Biochemist: The surface this binder covers, on a bacterial ASCH domain-containing protein, combines several strands, a short helix and the neighbouring loops.

The target sequence is MTEPKRIEAQIPDTATFFLAFPAPQKDLIDIAENPTEMVIVDGKNETKVIRGDFFRYPLGTMSNLICEITYGHDAAWTSRHLKQKYPYLEEDSMIAFFLFKKVKTTDNKD

The starting minibinder is NKLEEAIEEILEDIEILNQFFEWVKETGNFEDFKLLYRVLKRLEKEAEKLGFAEIALRYLDDMFRDKKFKEIKKEYEKEEKR

Here is the predicted structure of the unmutated complex.
Amino acid sequence: MTEPKRIEAQIPDTATFFLAFPAPQKDLIDIAENPTEMVIVDGKNETKVIRGDFFRYPLGTMSNLICEITYGHDAAWTSRHLKQKYPYLEEDSMIAFFLFKKVKTTDNKD
Amino acid sequence: NKLEEAIEEILEDIEILNQFFEWVKETGNFEDFKLLYRVLKRLEKEAEKLGFAEIALRYLDDMFRDKKFKEIKKEYEKEEKR
Repeated sequence: MTEPKRIEAQIPDTATFFLAFPAPQKDLIDIAENPTEMVIVDGKNETKVIRGDFFRYPLGTMSNLICEITYGHDAAWTSRHLKQKYPYLEEDSMIAFFLFKKVKTTDNKD
Repeated sequence: NKLEEAIEEILEDIEILNQFFEWVKETGNFEDFKLLYRVLKRLEKEAEKLGFAEIALRYLDDMFRDKKFKEIKKEYEKEEKR
């Protein structure tokens, strides 16, 4: 009996999204299976998701595109945002962007 | 060189966009497709600056041929108005 791993994060409005974490992130890195079912906890809300692949960048050279997908902002903004959240980060600190999708809700049978 | 580095960045972004699209295709959510289309236009604009747009868009062929993507693109363009 294995329960899905849980992580705390803000749940985006989209059904498919990236979340960014300073690497290494044990809870996400230790998951061997890909895709892997997880639960994102956002305060009192819980959302089942499937974790997909990830992309890693040094904080100082993150992709503008992945930052736009993740936050709606470029890499410069994202760097400042992450430094506020994790003040210990340096320009060569690795950031991992993990792809997720929410688990679909099945309606009644057709 | 600087041009070569810029092209490599676009190629990496294409990989990200393709993986994102593969999952957006499954969710089918309109908001996801709107985000995909917006970042696609950003990528096209950057590739155009380098004279690389035609080649870059060929790497995205599967996405452009997707029926659902085409439908959402039309709906997005109507809502955009400009």

How do they meet?

Structural biologist: The binder's first helix lies across the target's strands, and both its first and second helices reach the target's helix. All structures and binding effects discussed here are computed, not measured.

Biochemist: The first trial changes binder Phe20 to Ser. Phe20, in the first helix, rests on target Thr16, Phe18 and Ile69. Would you expect this to destabilise the complex?

Structural biologist: Yes, the predicted destabilisation is large. No reliable binding arrangement emerges, probably because a small polar serine cannot fill the ring's hydrophobic space.

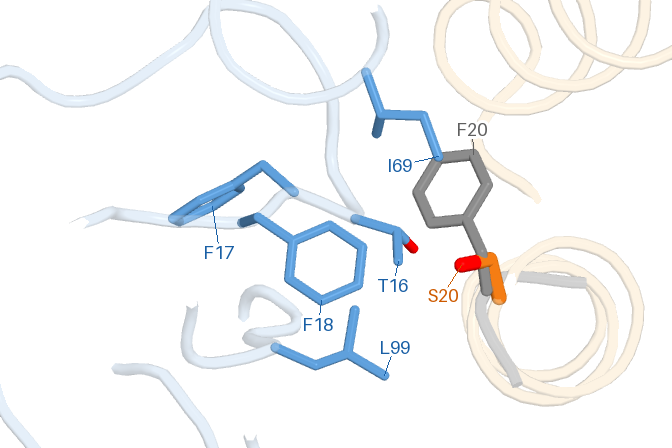
Phe20 to Ser, laid onto the parent's pose near target Thr16, Phe18 and Ile69, with the old side chain gray, the new one orange and target residues blue. Here and below, any dashes link polar atoms that lie close in one sampled model; a bond that most other predictions lack is treated as absent in the text.

Biochemist: Take Leu17 to Tyr, Glu26 to Val and Thr27 to Ile in that helix. Leu17 has no steady contact, Glu26 salt-bridges target Lys101, and Thr27 touches target Ala15 and hydrogen-bonds to Thr16. Does the variant gain or lose affinity?

Structural biologist: It loses a great deal of predicted affinity. Tyr17 reaches target Phe55, Leu65 and Ile66 and hydrogen-bonds to Tyr57 and Ser63. Val26 loses contact, while Ile27 touches target Ala15 and Lys101 without the hydrogen bond. Lost polar pairings may contribute, but no single mutation can be blamed.

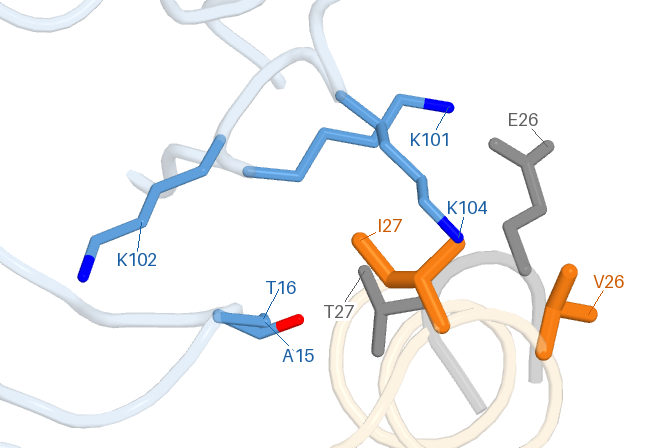
Thr27 to Ile and Glu26 to Val, with target Ala15, Thr16 and Lys101.

Biochemist: Binder Asn29, in the loop between those helices, touches target Ala15. Is binding lower or higher after Asn29 to Gln?

Structural biologist: Lower, in the prediction. Gln29 still touches Ala15, but binder Asp32 loses its packing and a hydrogen bond with target Thr16. The longer side chain may disturb its neighbour.

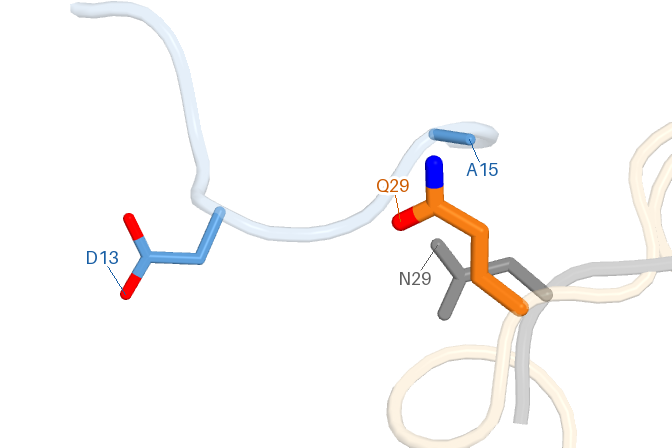
Asn29 to Gln, with target Asp13 and Ala15.

Biochemist: In the second helix, binder Arg42 touches target Asn64 and salt-bridges Glu68. Would Arg42 to Met destabilise the complex?

Structural biologist: Yes, it likely would. Methionine lies against Glu68 but cannot pair with its charge, which probably explains the loss.

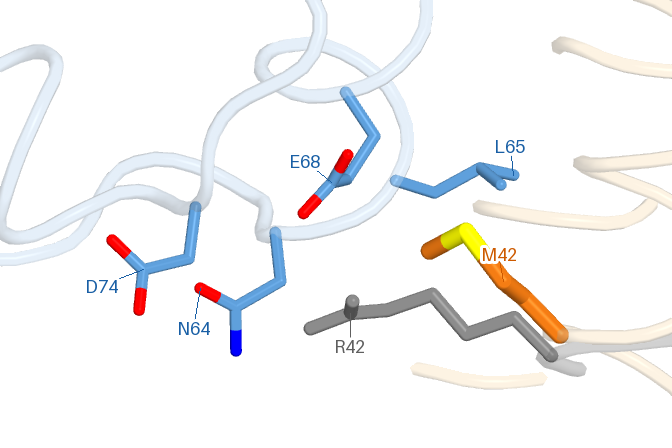
Arg42 to Met, with target Asn64, Leu65 and Glu68.

Biochemist: Binder Val24, in the first helix, sits against target Thr16. Tell me whether the Val24 to Arg variant gains or loses affinity.

Structural biologist: Predicted affinity falls steeply, and the binder finds no convincing placement. A long, charged side chain probably cannot fit there.

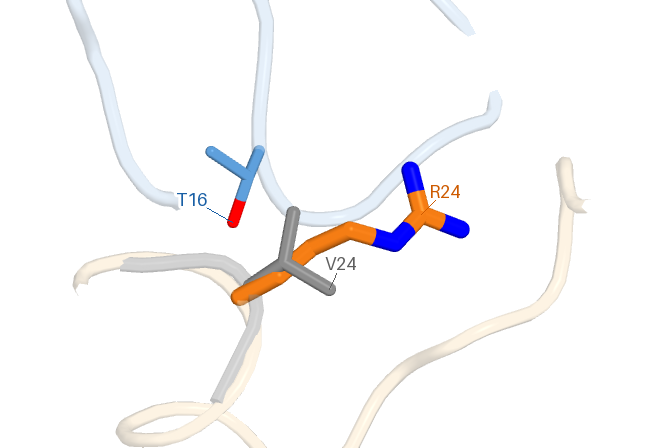
Val24 to Arg, with target Thr16.

Biochemist: Its neighbour Trp23 covers target Pro35, Ile50, Arg51, Gly52, Leu99, Phe100 and Lys101. Is binding lower or higher after Trp23 to Phe?

Structural biologist: It is predicted to be higher, so this becomes the parent sequence. Phe23 keeps most of that strand surface and adds target Thr16, while binder Leu17 now reaches target Leu65. The smaller ring may let the helix settle more comfortably.

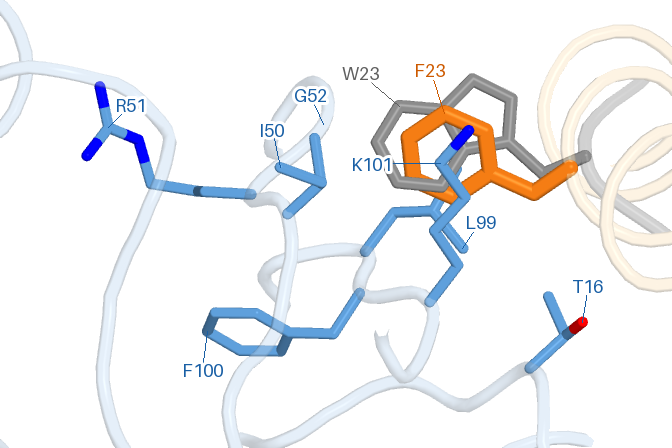
Trp23 to Phe, with target Thr16, Ile50 to Gly52 and Leu99 to Lys101.

Biochemist: With that ring spanning the strands, would you expect Phe23 to Thr to destabilise the complex?

Structural biologist: Yes, the modelled complex is less stable. Threonine reaches only target Thr16 and Lys101, and seems too small to cover the patch.

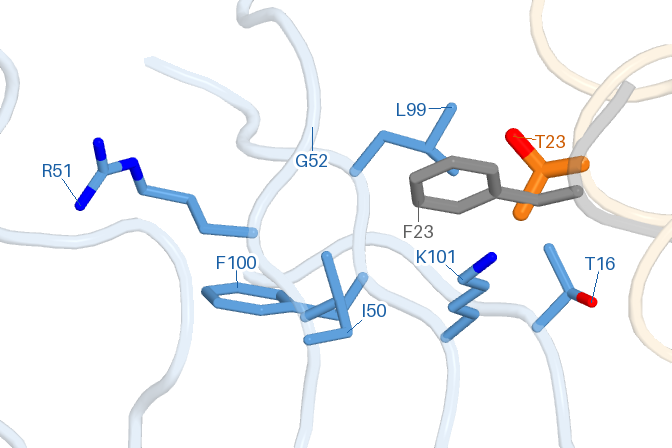
Phe23 to Thr, with target Thr16, Gly52, Leu99 and Lys101.

Biochemist: Consider Gln19 to Lys, Phe23 to Tyr and Thr27 to Glu, all in the first helix. Gln19 touches target Phe55, Phe23 covers the strands, and Thr27 hydrogen-bonds to target Thr16 and Lys104. Is affinity gained or lost?

Structural biologist: The computed loss is large. Lys19 gains a salt bridge to target Asp53, but Tyr23 loses target Arg51 and Gly52, and Glu27 only grazes the surface. Those losses may outweigh the new bridge, though the effects cannot be separated.

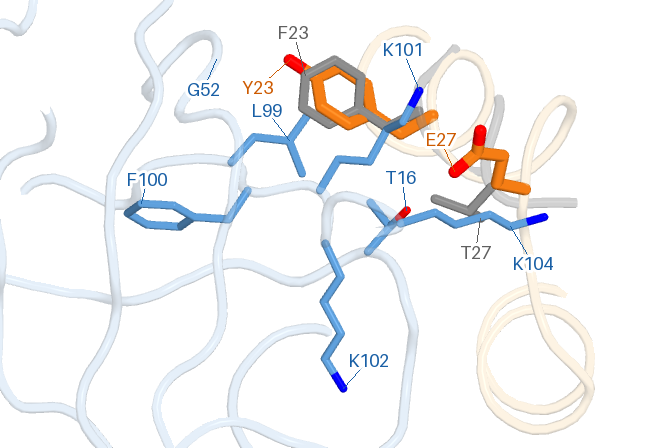
Phe23 to Tyr and Thr27 to Glu, with target Thr16, Leu99, Lys101 and Lys104.

Biochemist: Binder Val39, in the second helix, meets target Leu65, Glu68 and Ile69. Is binding lower or higher after Val39 to Ile?

Structural biologist: Much lower, by prediction. Ile39 keeps Leu65 and Ile69, but binder Leu35 loses target Ile69, and binder Asp13 loses its hydrogen bond to target Ser63. One extra carbon may be enough to shift a tight fit.

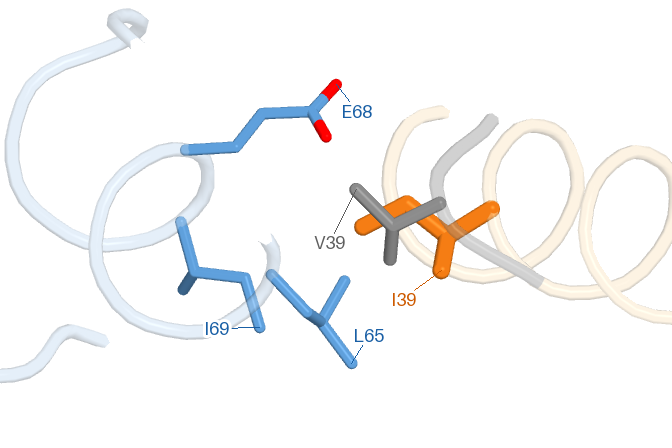
Val39 to Ile, with target Leu65, Glu68 and Ile69.

Biochemist: Binder Glu26 salt-bridges target Lys101 and makes a backbone hydrogen bond with Lys104. Would Glu26 to Gln destabilise the complex?

Structural biologist: No, stability likely stays about the same, and the parent sequence keeps Glu26. Glutamine still touches and hydrogen-bonds to Lys101, so the charge seems dispensable.

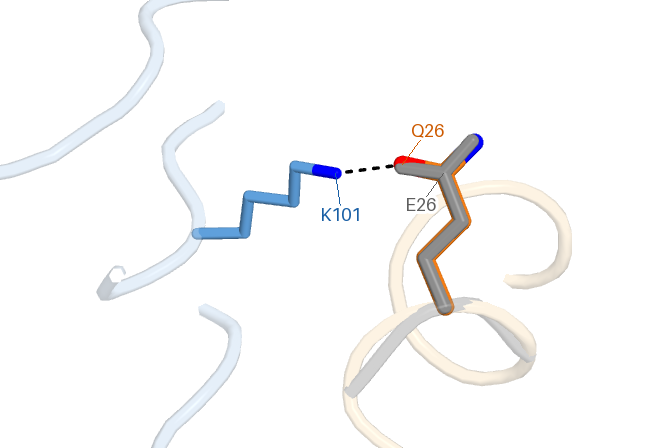
Glu26 to Gln, with target Lys101.

Biochemist: Binder Leu17 now leans on target Leu65. Does the Leu17 to Phe variant gain or lose affinity?

Structural biologist: It is expected to lose affinity. The ring only brushes Leu65, and binder Val39 loses target Glu68. An aromatic side chain may sit awkwardly here.

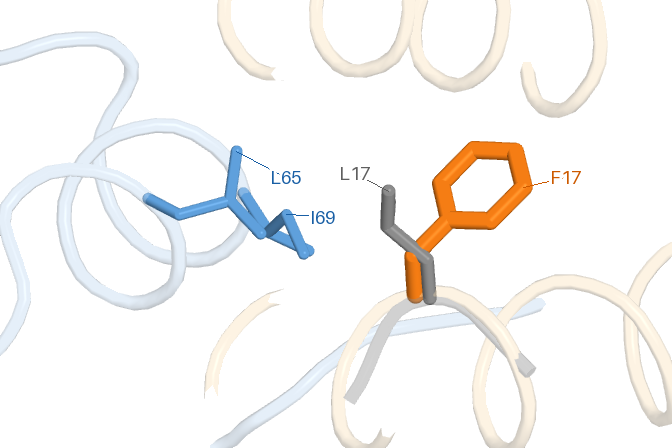
Leu17 to Phe, with target Leu65 and Ile69.

Biochemist: In the parent sequence, Phe20 rests on target Thr16 and Ile69. Is binding lower or higher after Phe20 to Leu?

Structural biologist: Predicted binding is far lower. Leucine makes only glancing contact with those residues and target Leu99. Taken with the serine trial, this suggests the site needs the ring's size and shape as well as its hydrophobicity.

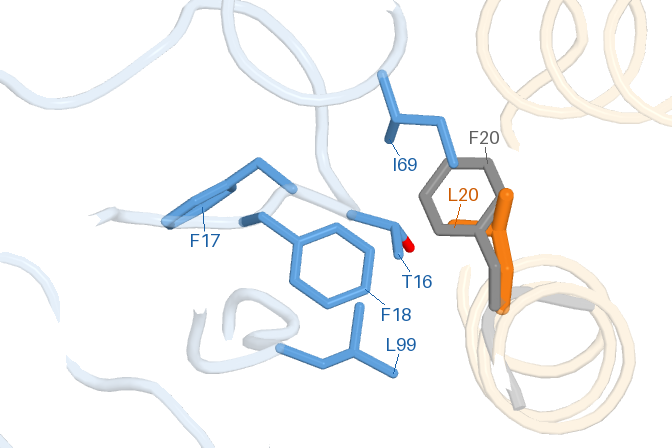
Phe20 to Leu, with target Thr16, Phe18, Ile69 and Leu99.

Biochemist: Take Glu12 to Gln and Ile16 to Val in the first helix, with Lys45 to Arg in the second. Glu12 touches target Tyr57, Ile16 nestles among target Phe18, Phe55, Leu65 and Ile66, and Lys45 has no steady contact. Would these destabilise the complex?

Structural biologist: No, the complex is likely stabilised, and all three enter the parent sequence. Gln12 and Val16 keep the same partners, and Arg45 makes no lasting contact. Binder Glu15 even ends up near the like-charged target Asp53. The contacts don't explain the gain, and no one mutation can take credit.

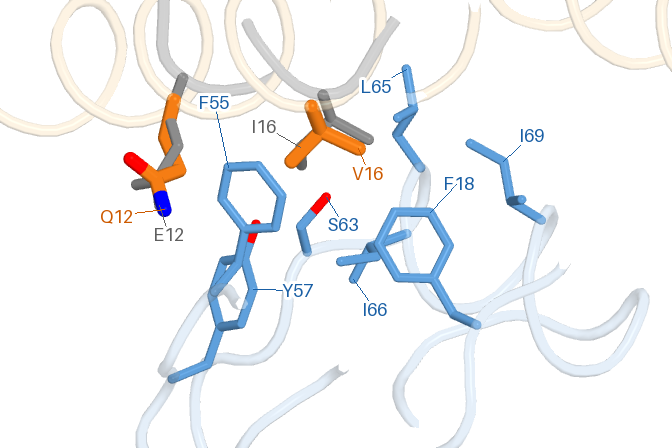
Ile16 to Val and Glu12 to Gln, with target Phe18, Phe55, Tyr57, Leu65 and Ile66.

Biochemist: Binder Arg42 still salt-bridges target Glu68. Tell me whether the Arg42 to Trp variant gains or loses affinity.

Structural biologist: It loses heavily in the prediction. Tryptophan lies on target Asn64, Leu65 and Glu68, but the bridge is gone, as with methionine. Binder Val16 and Phe23 also lose contacts, so its bulk may displace the first helix.

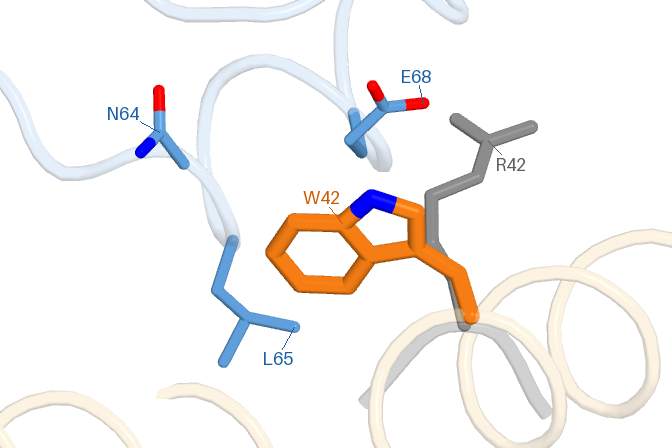
Arg42 to Trp, with the old binder laid onto the new pose near target Asn64, Leu65 and Glu68.

Biochemist: Binder Leu35, in the second helix, sits on target Ile69. Is binding lower or higher after Leu35 to Ser?

Structural biologist: Modelled binding is much lower. Serine makes no steady contact, probably leaving Ile69 without part of its hydrophobic cover.

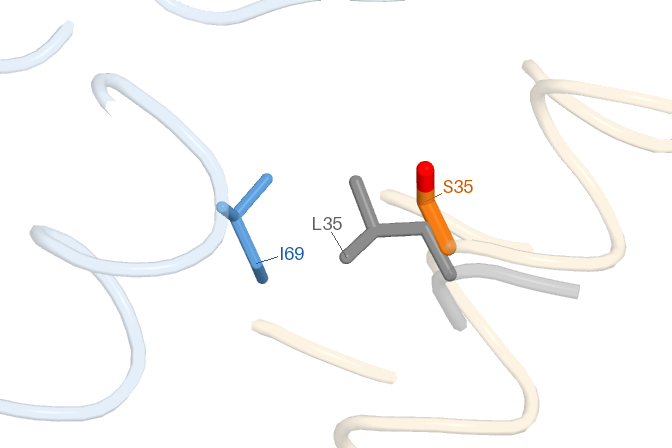
Leu35 to Ser, with target Ile69.

Biochemist: Consider Asn29 to Asp, Asp32 to Ser and Arg42 to Trp. Asn29 touches target Ala15, and Arg42 pairs with target Glu68. Asp32, in the second helix, hydrogen-bonds to the backbone of target Ala15 and Thr16 and to the latter's side chain. Would you expect destabilisation?

Structural biologist: Yes, the complex is likely destabilised. Asp29 gains a hydrogen bond to the Ala15 backbone, Ser32 keeps only the backbone bonds, and Trp42 again gives up the salt bridge. The loss is milder than with Trp42 alone, so the other two may together compensate in part.

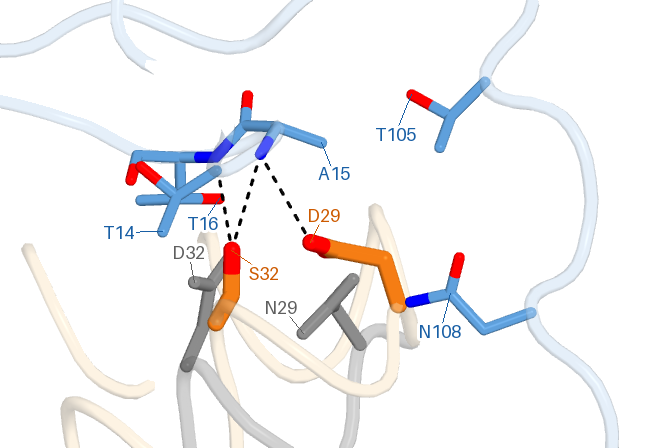
Asp32 to Ser and Asn29 to Asp, with target Thr14, Ala15 and Thr16.

Biochemist: Which design comes out best overall?

Structural biologist: The one carrying Glu12 to Gln, Ile16 to Val, Trp23 to Phe and Lys45 to Arg. It is predicted to bind far better than the starting design, with a confidently modelled interface.

Its sequence is NKLEEAIEEILQDIEVLNQFFEFVKETGNFEDFKLLYRVLKRLEREAEKLGFAEIALRYLDDMFRDKKFKEIKKEYEKEEKR

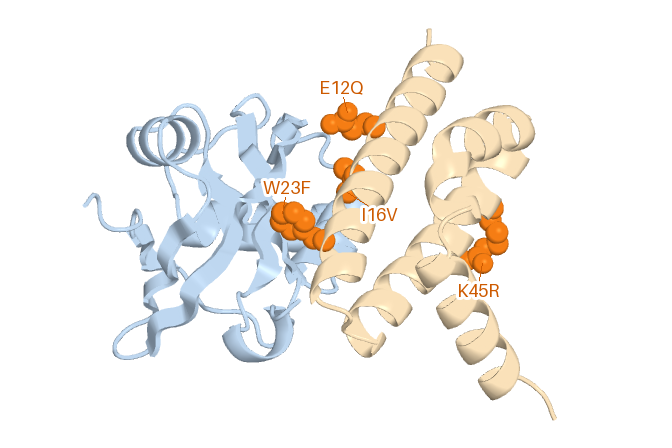
The final complex, with the target pale blue, the binder pale orange and side chains that differ from the start as orange spheres.

Biochemist: What does this target want from a binder?

Structural biologist: The predictions favor closely fitted hydrophobic side chains. Binder Phe20 lies between target Thr16 and Ile69, and Phe23 covers the strands better than tryptophan or threonine. Compact Val24 sits against target Thr16, while binder Leu17, Leu35 and Val39 cover target Leu65 and Ile69. Binder Val16 occupies the patch around target Phe18 and Phe55, though its own benefit is not isolated.

Around that core, they favor a positive Arg42 facing target Glu68, and keeping binder Thr27, Asn29 and Asp32 beside target Ala15 and Thr16. Binder position 26 accepts either glutamate or glutamine beside target Lys101. They argue against shrinking binder positions 20 or 35, adding bulk at 17, 24, 29 or 39, and trading the salt bridge at 42 for hydrophobic contact.